The starting design is an antibody Fv modelled against a polyhydroxyalkanoic acid system protein from Leptospira, or possibly one domain of it. All structures and binding effects here, however plausible, are computed rather than measured.

Target sequence: MKTIRLSEDSPDIFLKKIQKALSGKELGKIVSFLLEGEKLTIRFAGLGESKIWYNVSKSQSGYEAIKQKEKIAFIHLPFRSEIESELRSLMERFGAEITDE

Starting design: VH: EVQLVQSGAEVKKPGASVKVSCKASGYTFTKYHMHWVRQAPGQGLEWIGGIYPDDGQPKYRQKFQGRVTMTADTSTSTVYMELSSLRSEDTAVYYCARGMDYGGRLLPLLTFEVWGQGTLVTVSS VL: DVQVTQSPSSLSASVGDRVTITCRSSQSAYYDGGRQALSWYLHKPGKAPQLLIYEGSKLASGVPDRFSGSGSGTDFTLTISSLQPEDFATYYCMQTNDSISTFGQGTKVEIK

In silico complex, binder last:
Amino acid sequence: MKTIRLSEDSPDIFLKKIQKALSGKELGKIVSFLLEGEKLTIRFAGLGESKIWYNVSKSQSGYEAIKQKEKIAFIHLPFRSEIESELRSLMERFGAEITDE
Amino acid sequence: EVQLVQSGAEVKKPGASVKVSCKASGYTFTKYHMHWVRQAPGQGLEWIGGIYPDDGQPKYRQKFQGRVTMTADTSTSTVYMELSSLRSEDTAVYYCARGMDYGGRLLPLLTFEVWGQGTLVTVSS
Amino acid sequence: DVQVTQSPSSLSASVGDRVTITCRSSQSAYYDGGRQALSWYLHKPGKAPQLLIYEGSKLASGVPDRFSGSGSGTDFTLTISSLQPEDFATYYCMQTNDSISTFGQGTKVEIK
């Protein structure tokens, strides 16, 4: 997930919707979000810690988060693709446009 | 049937290196970590490290950092552990081990369900 | 680094005895979802180790139900309700933190 684009919601409102949708799901037990101004951190925890950092900016059509770096724990590597796919699908259901470019 | 078959026993002198192989079959090799655990005579089990075969990324216990190298060959479904600068206390049985299949769980445990038969490495002068 | 300590280091018991082994660590075994990264293994000389218990209390496939695991956080217990002749072995707990797996020192269960 290189770029996350929002055309309707602000990042704060969007993340509240995502966090609520994760409530009660196994993915919600291990994924968290921290938005600090223009910095979004997606944290994946359990037996180790993985982090993905995004820079958030306003665009003409809404908001855009661009991946800056990532640190993936050794123990999370076998499940990274599946976890990203589930999170991507959820974000898209709530109106995000996600590209790998 | 999931199987891990290791290379045969080795006798080495202090200061040499040893390379032990672990050939996997019966499962998707690149989906699981492979780990190495040893037991020296009269000692307990000791985790050395592991490797993720898909990208070759290893993780080592700090004690072995700088002396151990783990590699994977996806074309032969084989993991290798090389231990250098051997000492007498490296005399042990070395096991490869694969993690548990969680059947669609998102967060794996490093729980060793499938083991190789063991490889005795003897370091003597 | 996580320190994992078993007690006792060895014990002598008779067939039919109830055996209890403890495992204590310097860090909590909890990870996200309330699950615990603590497992128990049986090891006999000349054989590969065998998984008995995972996630602190879950019985591995094919393991008899005389084996049970309990405890939480930093303190765990393996119980063998009625010791059988095939249970004379060395037992290890193992905990995973920060992608590192650490075994306890082991507990040797010997025939009395």

Numbering is sequential along each chain. Heavy-chain His33, Tyr52, Gln57, Lys59, Pro108 and Leu110 gather around the target's helical stretch from Phe74 to Phe79. In CDR-H3, heavy-chain Leu106 reaches target Glu26, Leu27, Glu82 and Ile83, while its neighbour Leu107 meets target Ile30 and Gly46. Light-chain CDR-L1 and CDR-L3 hold the target loop around Leu47, and light-chain Arg35 forms a salt bridge with target Glu26. This design is the current lead at the outset.

## Design 1

Heavy-chain p.His33Trp + p.Leu110Arg scores far below the current lead. In the lead, His33 hydrogen-bonds to the backbone of target Phe74 and rests against Phe74, Ile75 and Pro78, while Leu110 meets target Ile75. The variant yields no reliable pose. Tryptophan may disrupt the hydrogen bond and arginine may bury a charge against a nonpolar surface, but their effects cannot be separated.

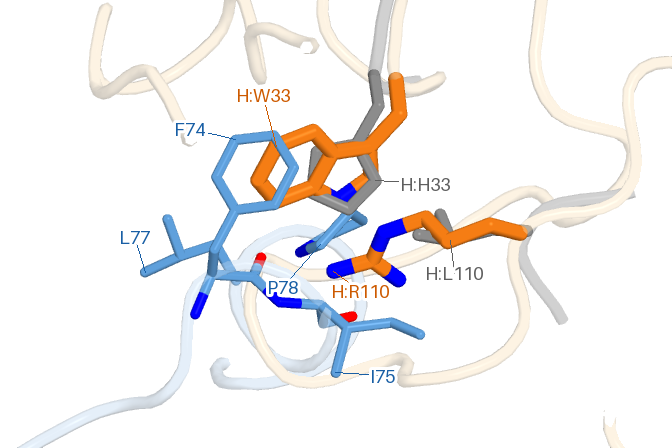
Heavy-chain p.His33Trp + p.Leu110Arg laid onto the earlier pose, with old side chains gray, new ones orange, and target Phe74, Ile75, Leu77 and Pro78 blue. Only one of the repeated predictions is pictured each time, with dashes for its possible hydrogen bonds; the description keeps to bonds found in a majority of the models.

## Design 2

With heavy-chain p.His33Trp + p.Gly50Ile, predicted binding is weaker. Gly50 in CDR-H2 only grazes target Phe74 in the lead, and the variant cannot be placed with confidence. Both edits add bulk near Phe74, so crowding is plausible. The tryptophan shared with Design 1 is a suspect, though neither design isolates it.

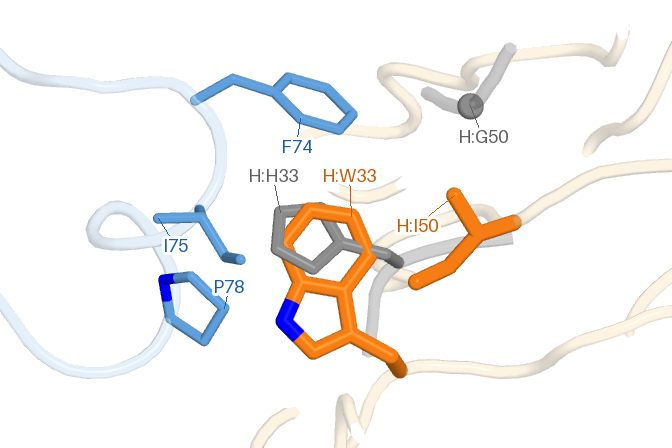
Heavy-chain p.His33Trp + p.Gly50Ile beside target Phe74, Ile75 and Pro78.

## Design 3

Heavy-chain p.Leu106Ile scores about level with the current lead and is not kept. Isoleucine retains the contacts with target Glu26, Leu27 and Ile83 but loses Glu82. This spot between helices appears to accept either branching pattern.

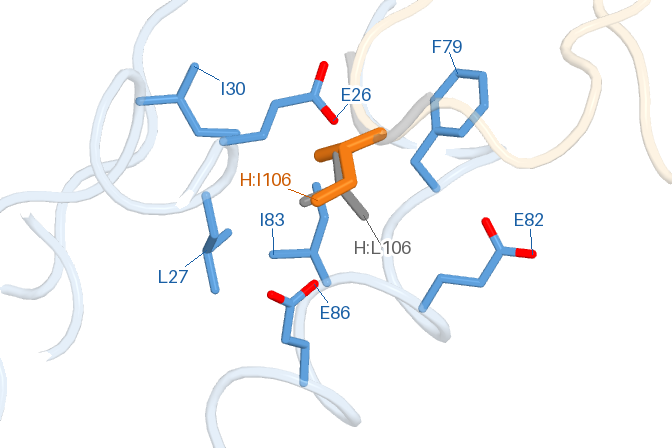
Heavy-chain p.Leu106Ile among target residues including Glu26, Leu27, Glu82 and Ile83.

## Design 4

Computed binding is essentially unchanged by heavy-chain p.Tyr52Trp, so tyrosine stays. Either ring lies against target Leu77 and Pro78. The tyrosine probably covers this nonpolar patch already, leaving little for a larger ring to add.

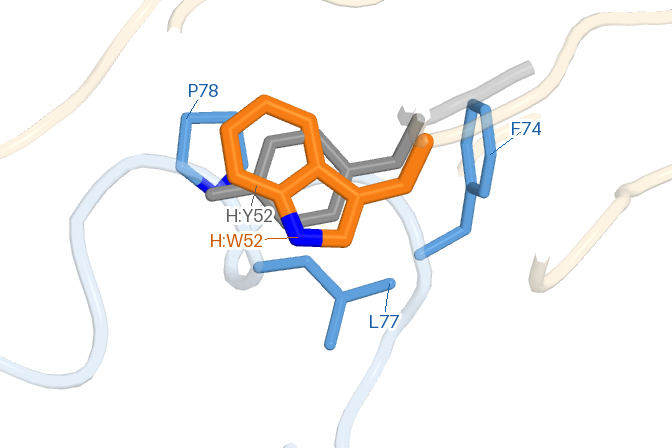
Heavy-chain p.Tyr52Trp with target Phe74, Leu77 and Pro78.

## Design 5

Heavy-chain p.Lys31Trp underperforms in silico by a wide margin. Lys31 in CDR-H1 has only a glancing contact with target Pro78, and the variant has no dependable pose. So slight a contact does not explain so large a drop.

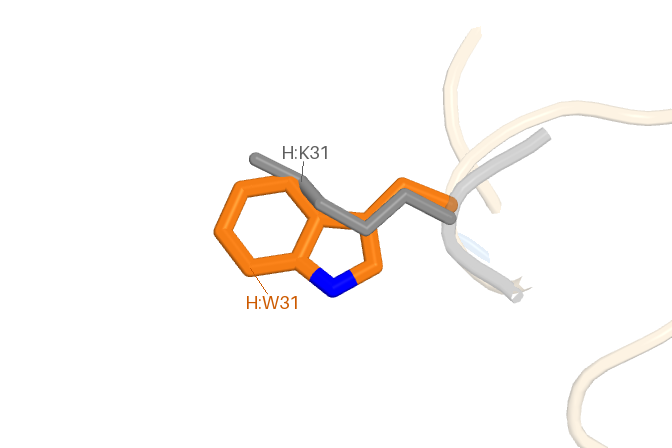
Heavy-chain p.Lys31Trp laid onto the earlier pose, with no target residue close enough to be drawn.

## Design 6

Heavy-chain p.Pro58Ala + p.Leu110Met scores above the current lead, and both edits are carried forward. Position 58 stays at the fringe of target Phe74, and methionine takes over leucine's contact with target Ile75. Heavy-chain Pro108 also gains a contact with target Gly46. The flexible, unbranched methionine may fit Ile75 more comfortably, or removing proline may relax CDR-H2, but neither edit can be credited alone.

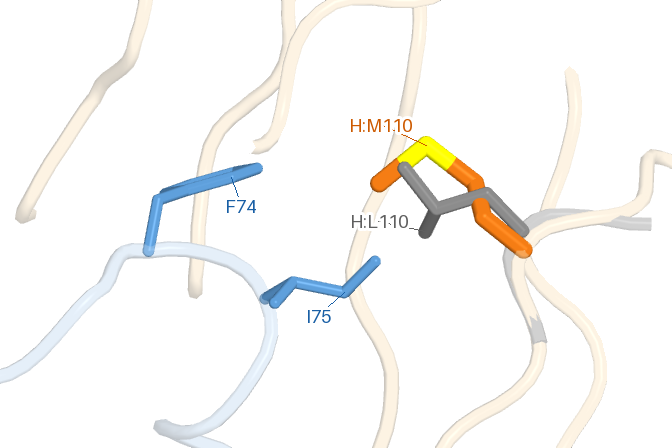
Heavy-chain p.Leu110Met next to target Phe74 and Ile75.

## Design 7

Computed binding goes up with light-chain p.Ala37Asp, which joins the current lead. Both alanine and aspartate contact target Leu47, and heavy-chain Arg105 now leans on target Phe79. A carboxylate is no natural partner for leucine, so the benefit may be indirect, perhaps through the seating of CDR-H3.

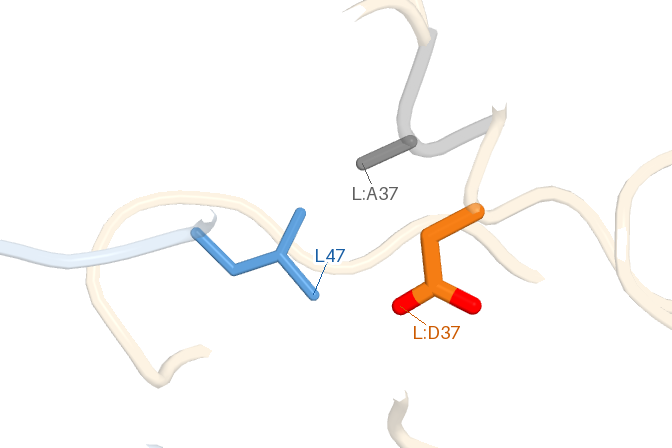
Light-chain p.Ala37Asp beside target Leu47.

## Design 8

Light-chain p.Asn97Phe scores below the current lead. Like asparagine, phenylalanine only brushes target Leu47, and heavy-chain Arg105 loses its contact with target Phe79. The ring seems to add bulk without useful packing and may disturb the neighbouring loops.

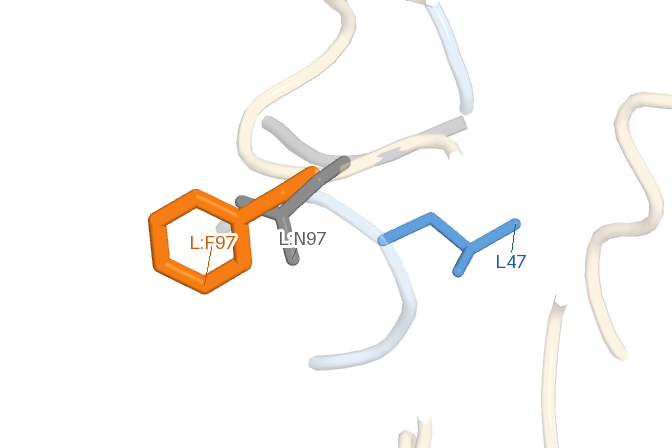
Light-chain p.Asn97Phe near target Leu47.

## Design 9

Predicted binding is stronger for heavy-chain p.Gln57Thr + light-chain p.Asp32Gly, and this design becomes the current lead. Threonine keeps glutamine's contact with target Leu77. Light-chain Asp32, which starts out against target Ile30, lies against target Lys29 by this stage, and glycine gives up most of that contact.

The shorter threonine may cost less to hold in place, or glycine may let CDR-L1 settle more easily. The contacts alone do not explain the gain or show which edit supplies it.

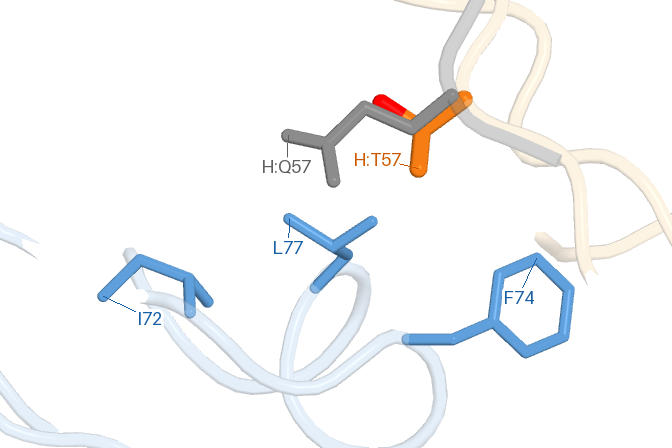
Heavy-chain p.Gln57Thr with target Ile72, Phe74 and Leu77.

## Design 10

Light-chain p.Asn97Glu performs on a par with the current lead in silico and is not carried forward. Contact with target Leu47 remains marginal. Together with Design 8, this suggests that the position accommodates a polar or acidic side chain more readily than a bulky aromatic one.

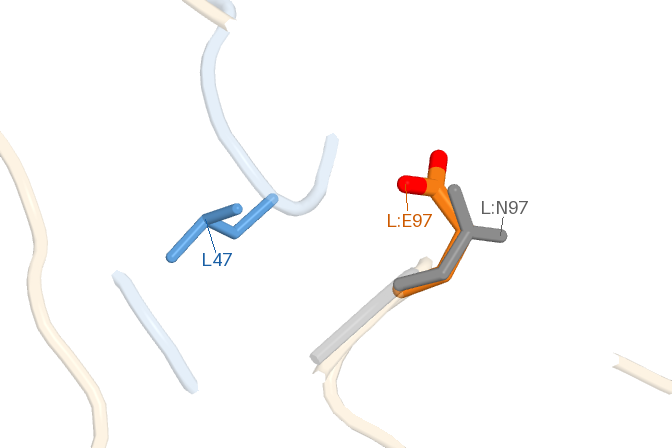
Light-chain p.Asn97Glu near target Leu47.

## Design 11

With heavy-chain p.Pro108Leu, computed binding goes down sharply. Leucine still meets target His76 and Phe79, as proline does, but other CDR-H3 contacts disappear: heavy-chain Arg105 leaves target Phe79, Leu106 leaves target Glu86, and Leu107 leaves target Glu26. Proline restricts the backbone, and these losses suggest that it holds the loop in a shape that presents its neighbours to the target.

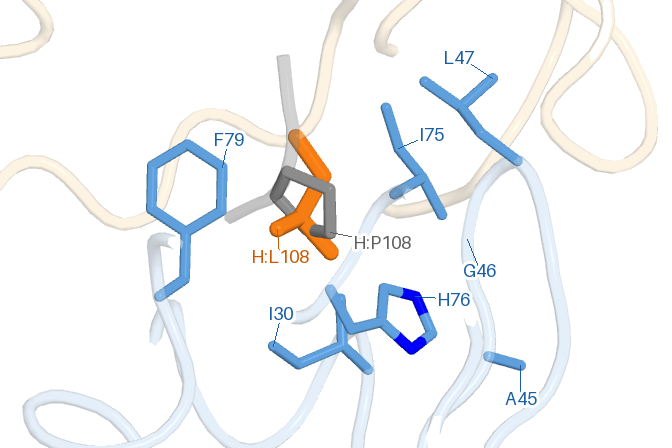
Heavy-chain p.Pro108Leu among target residues including Gly46, Ile75, His76 and Phe79.

## Design 12

Light-chain p.Asp98Pro scores far below the current lead. Asp98 forms a backbone-to-backbone hydrogen bond with target Leu47, whereas proline merely skims target Leu47 and Gly48. Heavy-chain Arg105 loses target Phe79 and light-chain Ser99 loses its packing against target Ile75, although heavy-chain Pro108 gains target Gly46. Proline lacks an amide hydrogen and limits backbone geometry, either of which could spoil the pairing of CDR-L3 with the target loop.

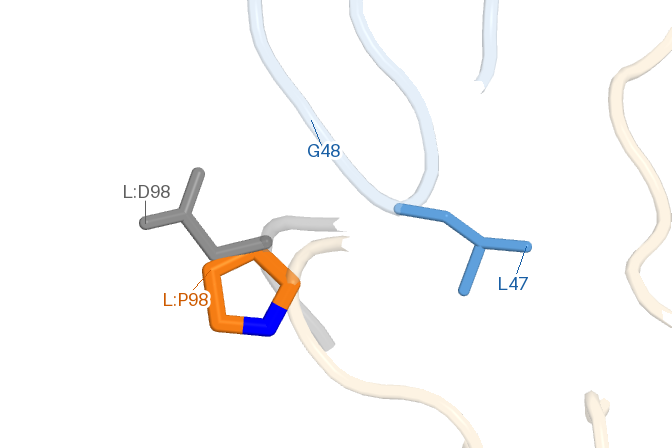
Light-chain p.Asp98Pro beside target Leu47 and Gly48.

## Design 13

For heavy-chain p.Pro108Val + light-chain p.Gly33Gln, predicted binding is much weaker. Valine meets target Ile75 in place of His76 and Phe79. Glutamine reaches target Lys29 and Ile30, where glycine hardly makes contact, and heavy-chain Leu106 gains target Leu27.

Against those gains, packing is lost between heavy-chain Arg105 and target Phe79, heavy-chain Leu107 and target Glu26, and light-chain Ser99 and target Ile75. Design 11 makes the loss of proline the likelier cause, though the glutamine's own effect is unknown.

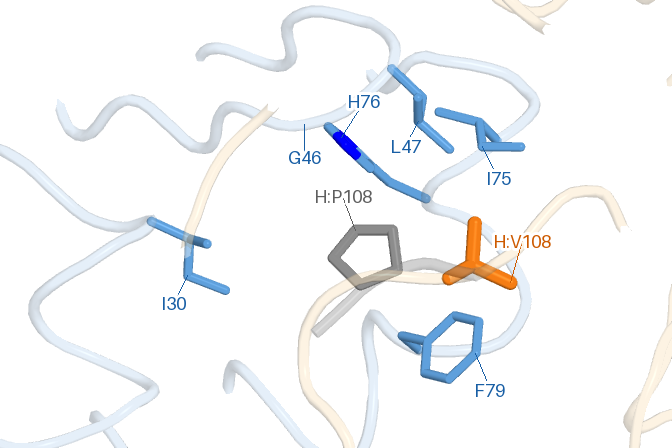
Heavy-chain p.Pro108Val among target residues including Ile75, His76 and Phe79.

## Design 14

Light-chain p.Ser99Arg heavily underperforms the current lead in silico. Ser99 pairs its backbone with that of target Leu47, hydrogen-bonds to the backbone of target Ile75, and nestles against target Phe74 and Ile75. No trustworthy pose emerges with arginine, which is probably too long for this junction of loop and helix.

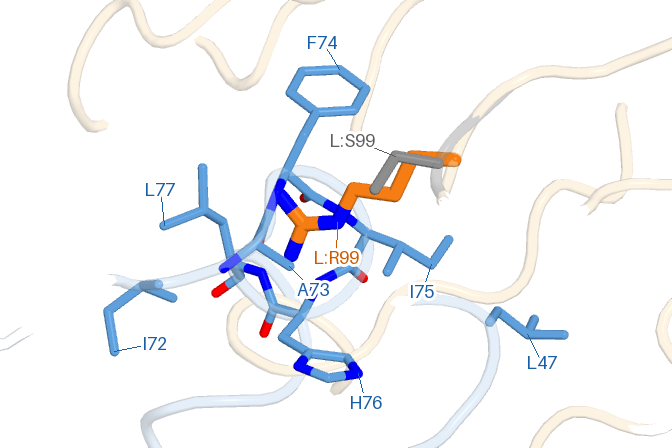
Light-chain p.Ser99Arg laid onto the earlier pose, among target residues including Leu47, Phe74 and Ile75.

## Design 15

Heavy-chain p.Leu107Ile + light-chain p.Asp37Glu sends computed binding down steeply. Isoleucine keeps target Ile30 but trades Glu26 for Gly46, while glutamate still contacts target Leu47. Heavy-chain Leu106 shifts from target Ile83 and Glu86 to Leu27, heavy-chain Pro108 gains target Ile75, and heavy-chain Arg105 loses target Phe79. Both edits look conservative, yet branching nearer the backbone, a longer acidic side chain, or both appear to reseat CDR-H3.

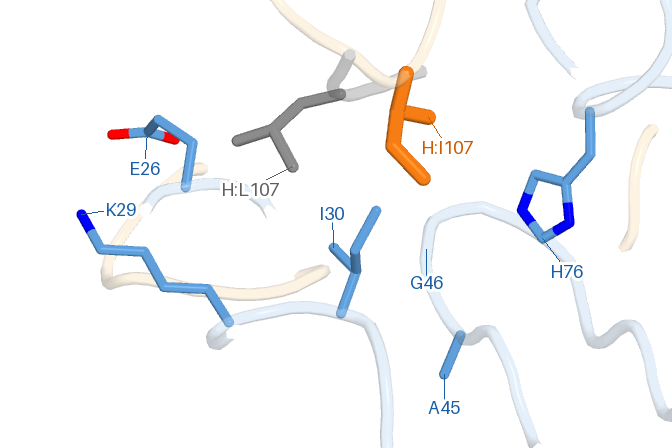
Heavy-chain p.Leu107Ile among target residues including Glu26, Ile30 and Gly46.

## The resulting design

Design 9 ranks highest in the series and scores far above the start, with moderate confidence in its predicted interface. It carries heavy-chain p.Gln57Thr + p.Pro58Ala + p.Leu110Met and light-chain p.Asp32Gly + p.Ala37Asp.

Final sequence: VH: EVQLVQSGAEVKKPGASVKVSCKASGYTFTKYHMHWVRQAPGQGLEWIGGIYPDDGTAKYRQKFQGRVTMTADTSTSTVYMELSSLRSEDTAVYYCARGMDYGGRLLPLMTFEVWGQGTLVTVSS VL: DVQVTQSPSSLSASVGDRVTITCRSSQSAYYGGGRQDLSWYLHKPGKAPQLLIYEGSKLASGVPDRFSGSGSGTDFTLTISSLQPEDFATYYCMQTNDSISTFGQGTKVEIK

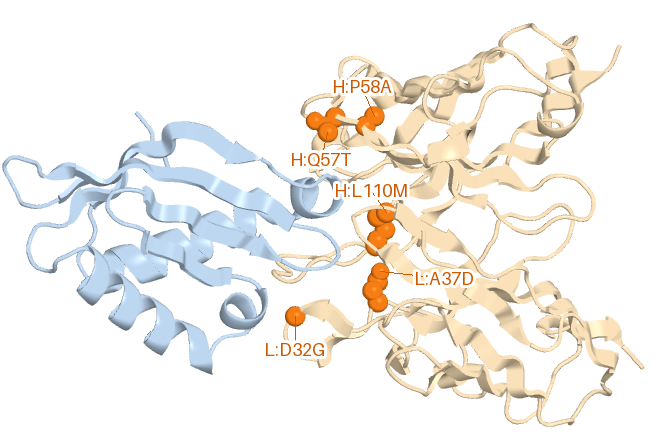
The whole final complex, with the target pale blue, the binder pale orange, and side chains that differ from the start as orange spheres.

## What this target wants

The predictions favor a binder that covers the target's Phe74 to Phe79 stretch and pairs with the backbone at target Leu47. On the light chain, that means a backbone able to hydrogen-bond at position 98, a small polar serine at 99, and aspartate over alanine at 37. Light-chain Tyr31 against the target loop and Arg35 opposite target Glu26 also belong to the modelled interface, though neither is varied.

On the heavy chain, the predictions favor keeping the hydrogen-bonding His33, an aromatic ring at 52, an aliphatic side chain at 106, leucine at 107 and especially proline at 108. The nonpolar Met110 is favored together with heavy-chain Ala58, and the compact Thr57 together with light-chain Gly32.

They disfavor tryptophan at heavy-chain 31, and phenylalanine at 97, proline at 98 or arginine at 99 on the light chain. Paired edits also cast doubt on heavy-chain Trp33, Ile50, Ile107 and Arg110 and on light-chain Glu37. Overall, stronger predicted binding goes with modest edits that preserve the backbone hydrogen bonds and keep CDR-H3 seated against target Phe79.